Mutations in a nanobody designed against a Caldanaerobius DUF1659 domain-containing protein

The starting design is a 120-residue nanobody (VHH), numbered sequentially along the chain, as is its target.

Target: MAVTFNLNGSRLTIEYDGGVDEQGRKIVLRGNYNIKASAADQDVMDAAITIANLQKYPVSQILRQNTGILTQEA

Starting nanobody: QVQLQESGGGLVQAGGSLRLSCAASGRTSGIKSYAWFRQTPGKEREFVAAITTSGEVPLYADSVKGRLTISRGNAKNTVSLQMNVLKPDDTAVYYCAAVSKVGSRYRPYWGQGTQVTVSS

Predicted starting complex, target first:
């Protein structure tokens, strides 16, 4: 019996360094974006860098999460 | 230097549709992406959608997924935002933006904005 993984979604997260709060704790800001599941990693990275340049905070991390459905044939 | 000009804004009834366009001129060969933002009075600009010039990868804010579609026009220097099933809450000034890369530097450019008004 075969198990298949069917990719059905992908999300881009850009984490930004927001500085520190009044107590000296690090502030992490996040942008979350829906992306086409089939998009190549290089295209997703280009998009992330481009979006980051439309705002003032420095980027700390760029993350991609892929989501899919596991199906087992009877 | 890049100049952006939005068009297609206007007054529309709730449930209706509008198509916004943005035309880029000047030194457009370095543009890596286009984006749409919107702003209501008293609030910060809100990201709506972006599209890359390579690969044409669209990105959307969660709040607009399924109703708004960003696409490249038939010319490389044009981007569109198709807006369907419009709601009064979609009333805002819509800004086109572009990010250009020259050498190692990224430079953002903004249009002047086009008003979209959705009546109930």
């Amino acid at each position: 019996m075969a198990v298949t993984f069917n990719l059905n979604g992908s999300r881009l997260t850009i984490e930004y360094d927001g500085g520190v709060d009044e107590q000296g704790r690090k502030i992490v800001l996040r942008g979350n974006y829906n992306i086409k599941a089939s998009a190549a990693d290089q295209d997703v990275m280009d998009a992330a860098i481009t979006i980051a340049n439309l705002q003032k905070y420095p980027v700390s991390q760029i993350l991609r999460q892929n989501t899919g459905i596991l199906t087992q044939e009877a | 230097q890049v100049q952006l000009q939005e068009s297609g804004g206007g007054l529309v009834q709730a449930g209706g549709s509008l198509r916004l366009s943005c035309a880029a001129s000047g030194r457009t060969s370095g543009i890596k992406s286009y984006a749409w933002f919107r702003q209501t009075p008293g609030k910060e600009r809100e990201f709506v959608a972006a599209i890359t010039t390579s690969g044409e990868v669209p990105l959307y804010a969660d709040s607009v997924k399924g109703r708004l579609t960003i696409s490249r026009g038939n010319a490389k220097n044009t981007v569109s935002l198709q807006m369907n099933v419009l709601k009064p809450d979609d009333t805002a000034v819509y800004y086109c933006a572009a990010v250009s890369k020259v050498g190692s530097r990224y430079r953002p450019y903004w249009g002047q904005g086009t008003q979209v008004t959705v009546s109930s």

The nanobody sits across a target helix and the neighbouring strand. Its CDR3 residues Val99 and Tyr106 cover the helix between target Ile49 and Leu54, while CDR2 Leu59 lies against target Tyr33, Ile35 and Ala47. Framework Tyr60, Asp62 and Lys65 meet target Asn34. All structures and outcomes here are computational predictions, not measurements. Each step mutates the incumbent, the best design so far.

Step 1. With L59N/V99N, predicted affinity falls sharply. No reliable binding pose emerges. Both mutations put polar amides where aliphatic side chains lay against largely nonpolar target surface, a plausible cost that cannot be assigned to either alone.

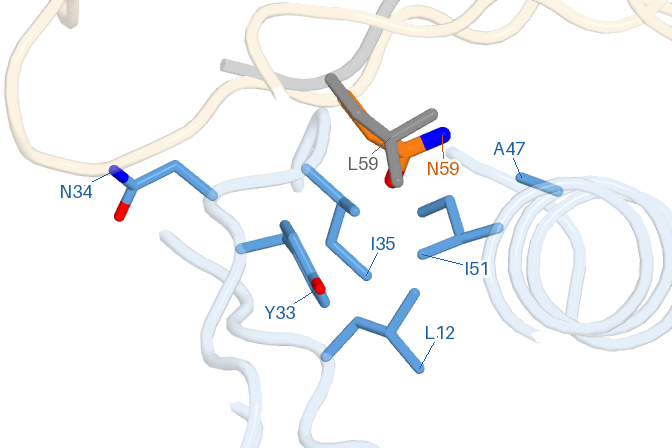
L59N near target Tyr33, Ile35 and Ala47, with the old side chain gray, the new one orange and target residues blue. Only one of the repeated predictions is pictured each time, with dashes for its possible hydrogen bonds; the discussion ignores those that don't recur across predictions.

Step 2. S33G raises predicted affinity and gives a new incumbent. CDR1 Ser33 rested on target Thr50, which glycine only grazes, while nanobody Thr52 gains contact with target Asp46. Removing the side chain may let the helix settle closer.

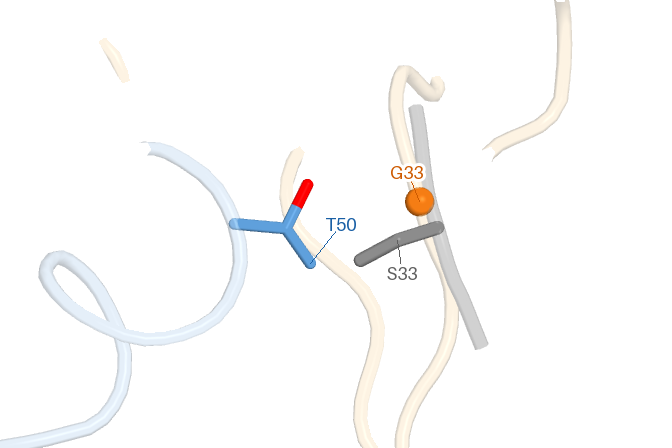
S33G beside target Thr50.

Step 3. L59R/A98S is expected to be a much weaker binder. Nanobody Leu59 reached target Tyr33, Ile35, Ala47 and Ile51, whereas arginine keeps only Tyr33. CDR3 position 98 hardly meets the target before or after, so the charge in a hydrophobic patch is the likelier cause.

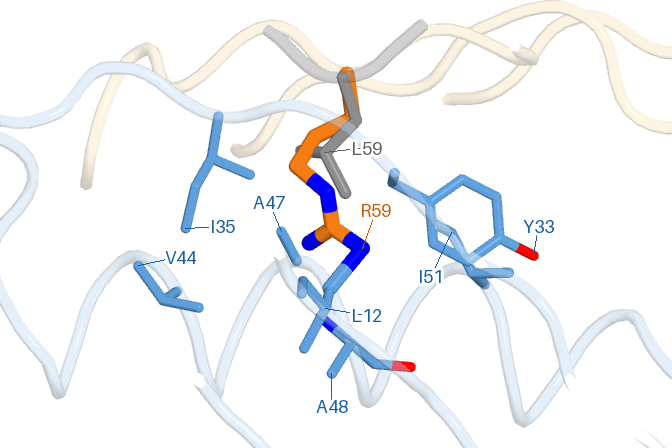
L59R among target Tyr33, Ile35, Ala47 and Ile51.

Step 4. Predicted affinity falls with Y34W/A97K. CDR3 Ala97 lay against target Leu54; lysine instead hydrogen-bonds to the backbone of target Thr50 and Ala52. The pose shifts, and framework Phe37 and Trp110 lose Leu54, which the new bonds apparently cannot offset. CDR1 position 34 stays peripheral.

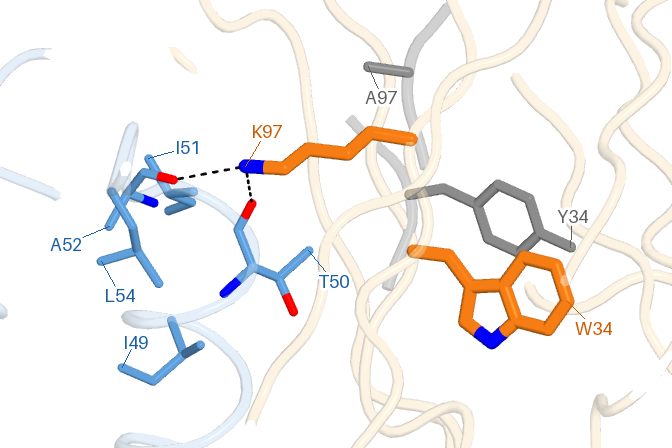
Y34W/A97K with target Thr50, Ala52 and Leu54.

Step 5. G33R/V99A brings a large drop in predicted affinity. The model cannot place the nanobody with confidence. Arginine may crowd target Thr50, and alanine offers less than valine to cover Thr50, Asn53 and Leu54.

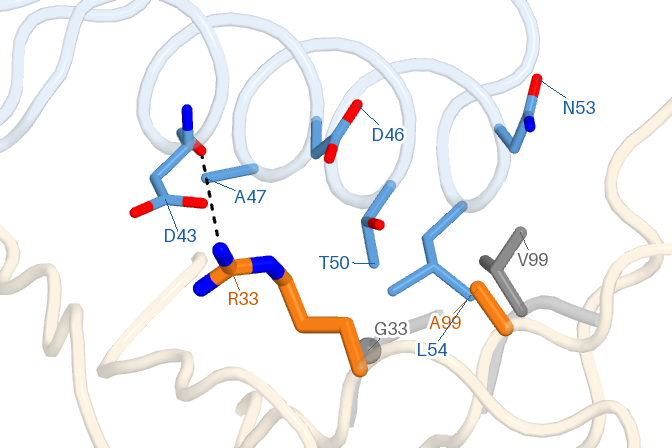
G33R/V99A with target Thr50, Asn53 and Leu54.

Step 6. E56R/Y106F is expected to be a stronger binder and becomes the incumbent. CDR2 Glu56 had no stable partner, but arginine forms a salt bridge with target Asp43. Nanobody Phe106 keeps target Ile49 and releases Asn53. Nanobody Ser54 now hydrogen-bonds to Asp43, and the Gly33 backbone to target Thr50. Reversing the charge near an aspartate plausibly helps, though neither mutation is tested alone.

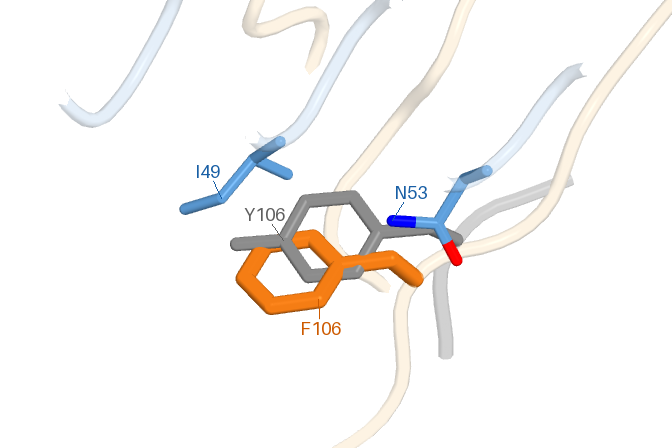
Y106F beside target Ile49 and Asn53.

Step 7. V99S alone makes predicted affinity fall steeply. Valine covered target Thr50, Asn53 and Leu54, while serine holds only Thr50. The hydrogen bonds from nanobody Gly33 and Ser54 also disappear, and gains elsewhere do not compensate. Valine's branched bulk seems to help seat the helix.

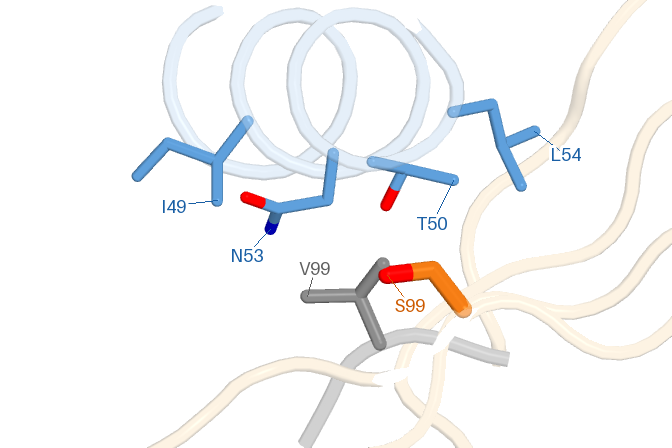
V99S facing target Thr50, Asn53 and Leu54.

Step 8. The A35Y variant is expected to be a far weaker binder. CDR1 Ala35 only brushed target Leu54; tyrosine presses against Thr50, Ile51 and Leu54. The pose moves, and nanobody Gly33, Ala50 and Thr52 lose their hold on the helix. The ring probably acts as a wedge.

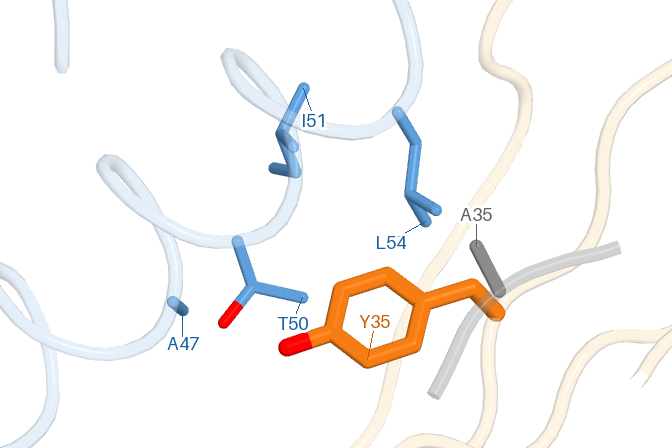
A35Y against target Thr50, Ile51 and Leu54.

Step 9. For S54D/P108Y, predicted affinity falls a long way. No dependable pose is found. Nanobody Ser54 hydrogen-bonded to target Asp43, which an aspartate would likely repel. Tyrosine may also be too large where CDR3 Pro108 skimmed target Asn53 and Leu54.

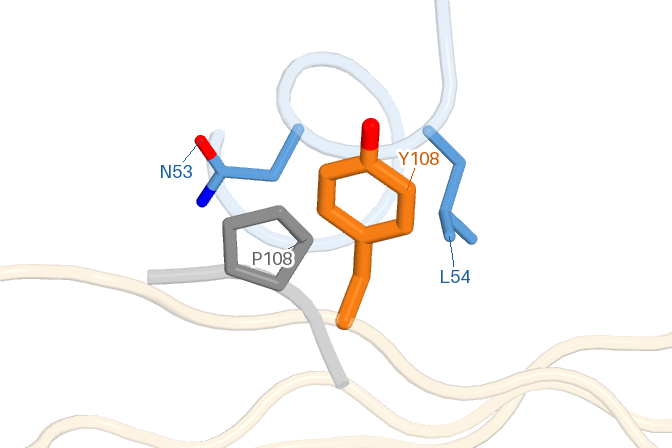
P108Y near target Asn53 and Leu54.

Step 10. Predicted affinity rises with K32I/S54N, which takes over as incumbent. CDR1 Lys32 scarcely reached target Asp46 and Thr50, whereas isoleucine rests on Ile49. Nanobody Asn54 preserves the hydrogen bond to target Asp43, although the Gly33 backbone bond is lost. The added hydrophobic contact may explain the gain, but the mutations are not separated.

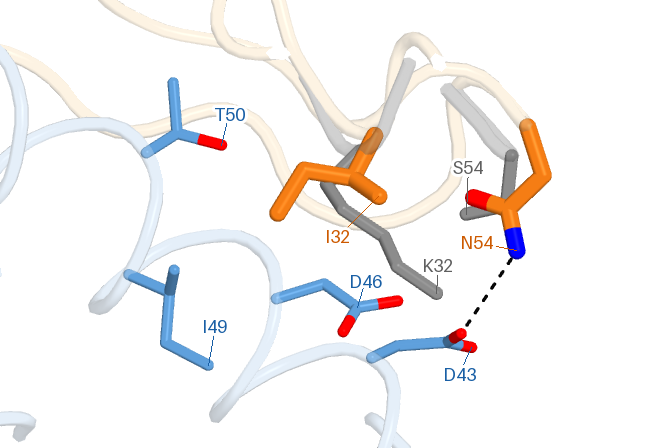
K32I/S54N with target Asp43, Asp46, Ile49 and Thr50.

Step 11. F106R/P108T is expected to be a weaker binder. Arginine retains phenylalanine's contact with target Ile49 and adds Asn53, while threonine meets Asn53 and Leu54 more fully than proline did. These added contacts do not explain the decline.

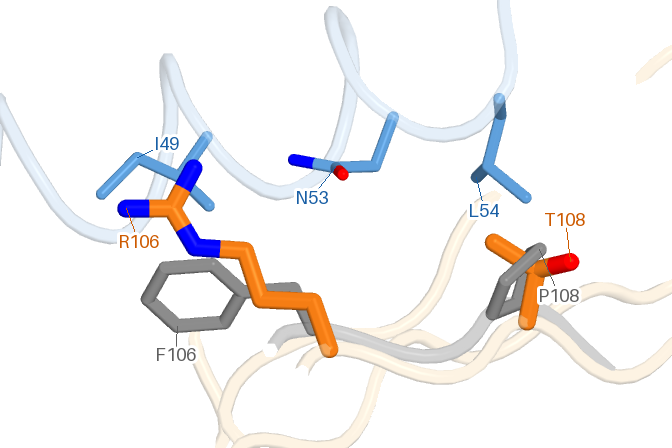
F106R/P108T with target Ile49, Asn53 and Leu54.

Step 12. Under I32L/L59K, predicted affinity falls heavily. The pose becomes uncertain. Swapping isoleucine for leucine beside target Ile49 is conservative, so suspicion rests on lysine, which brings charge to the patch of target Leu12, Tyr33, Ala47 and Ile51.

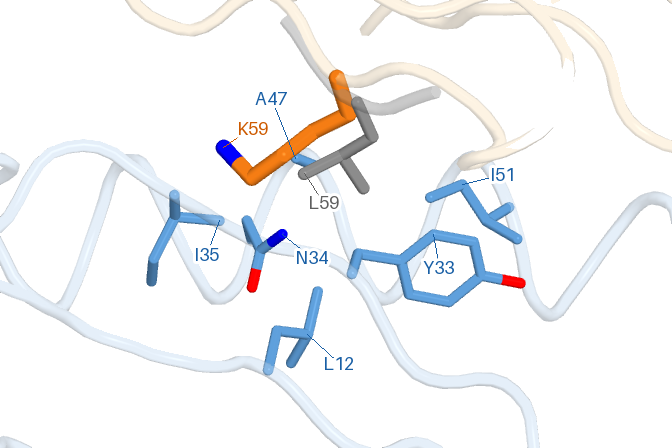
L59K among target Leu12, Tyr33, Ala47 and Ile51.

Step 13. G33H/V57H lowers predicted affinity greatly. Nanobody His33 gains a hydrogen bond to target Thr50, but CDR2 His57 only skims target Ala39 and Asp43, where valine lay against Asp43 and Ala47. Nanobody Ile32, Ala50 and Thr52 lose helix contacts, suggesting that one or both rings hold the helix away.

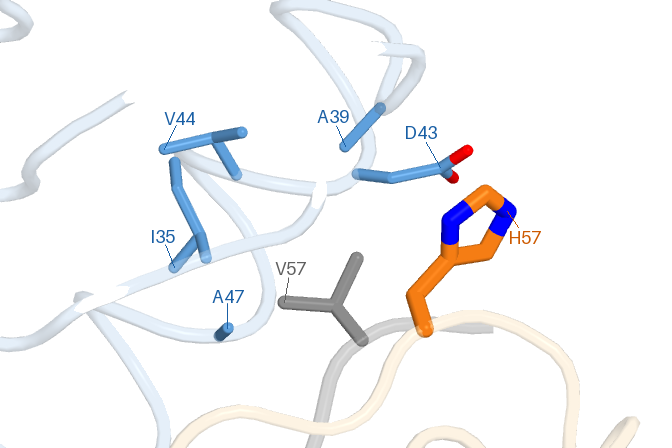
V57H near target Ala39, Asp43 and Ala47.

Step 14. V99T/F106A leaves predicted affinity essentially unchanged, and the incumbent stays. Threonine gives up target Leu54 but keeps Thr50 and Asn53, adding a hydrogen bond to the Thr50 backbone. Nanobody Ala106 touches Asn53 instead of Ile49. Threonine shares valine's branched shape, which serine lacks, and that may be why it is tolerated.

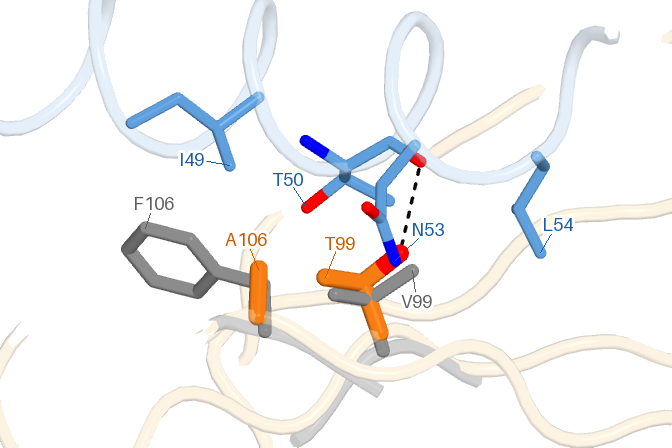
V99T/F106A with target Ile49, Thr50, Asn53 and Leu54.

Step 15. The outcome of L59F/A97Y is a large fall in predicted affinity. Phenylalanine gains target Ile35 but loses leucine's contacts with Tyr33 and Ile51, and tyrosine meets target Thr50 where alanine met Leu54. Nanobody Asn54 also loses its bond to target Asp43. Either ring may be too bulky for its site.

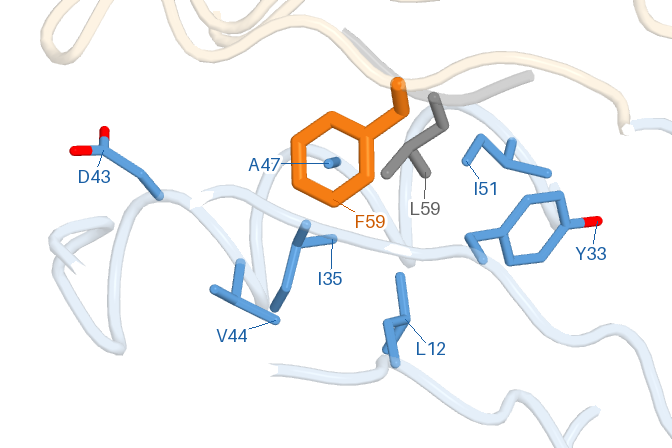
L59F among target Leu12, Tyr33, Ile35 and Ala47.

Step 16. L59R/F106Y is expected to be a much weaker binder. Arginine loses target Leu12 but keeps Tyr33, Ala47 and Ile51, and hydrogen-bonds to the Ala47 backbone. Tyrosine keeps target Ile49 and regains Asn53. As the earlier incumbents carried Tyr106, burying arginine's charge is the more likely cost.

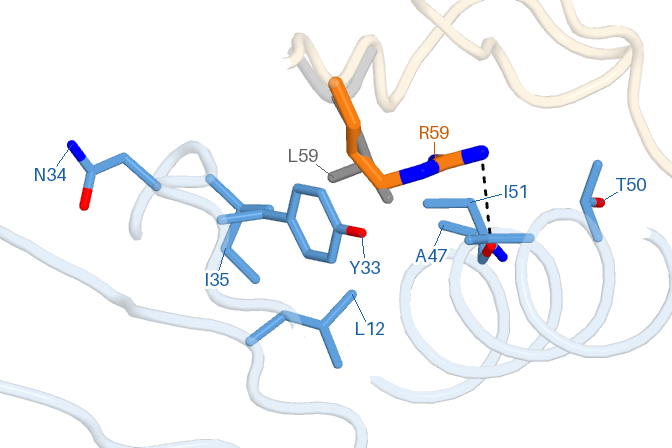
L59R among target Leu12, Tyr33, Ala47 and Ile51.

The best design overall comes from step 10 and carries K32I/S33G/S54N/E56R/Y106F. Its predicted affinity is far above that of the start, and its interface is modelled with confidence.

Final nanobody: QVQLQESGGGLVQAGGSLRLSCAASGRTSGIIGYAWFRQTPGKEREFVAAITTNGRVPLYADSVKGRLTISRGNAKNTVSLQMNVLKPDDTAVYYCAAVSKVGSRFRPYWGQGTQVTVSS

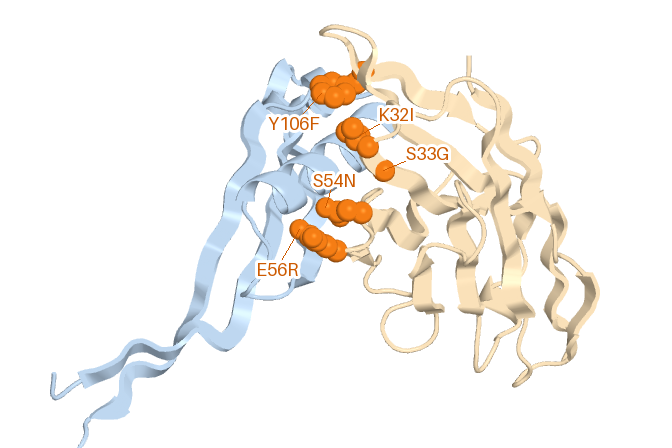
The final complex, with the target pale blue, the nanobody pale orange and side chains that differ from the start as orange spheres.

The predictions favor a close, mostly hydrophobic fit along the target helix. Nanobody position 59 prefers leucine against target Leu12, Tyr33, Ala47 and Ile51; every polar, charged or aromatic replacement fares badly, though always alongside another mutation. Position 99 favors a branched side chain over target Thr50 and Asn53, either valine or possibly threonine. Nanobody Phe37, Ala97 and Trp110 surround target Leu54, and Phe47 meets target Tyr33 and Ile51. Nanobody Ile32 and Phe106 cover target Ile49, although the ring may be dispensable.

Near target Asp43, the favored design has Val57 and a neutral hydrogen-bond donor at nanobody position 54. It also has Arg56, although that residue's salt bridge does not persist in the final model. The predictions favor glycine at nanobody position 33 and alanine at 35 and 97. They argue against bulk at those sites, charge at position 59 and an acid facing target Asp43, and they show that added contacts can accompany a poorer fit.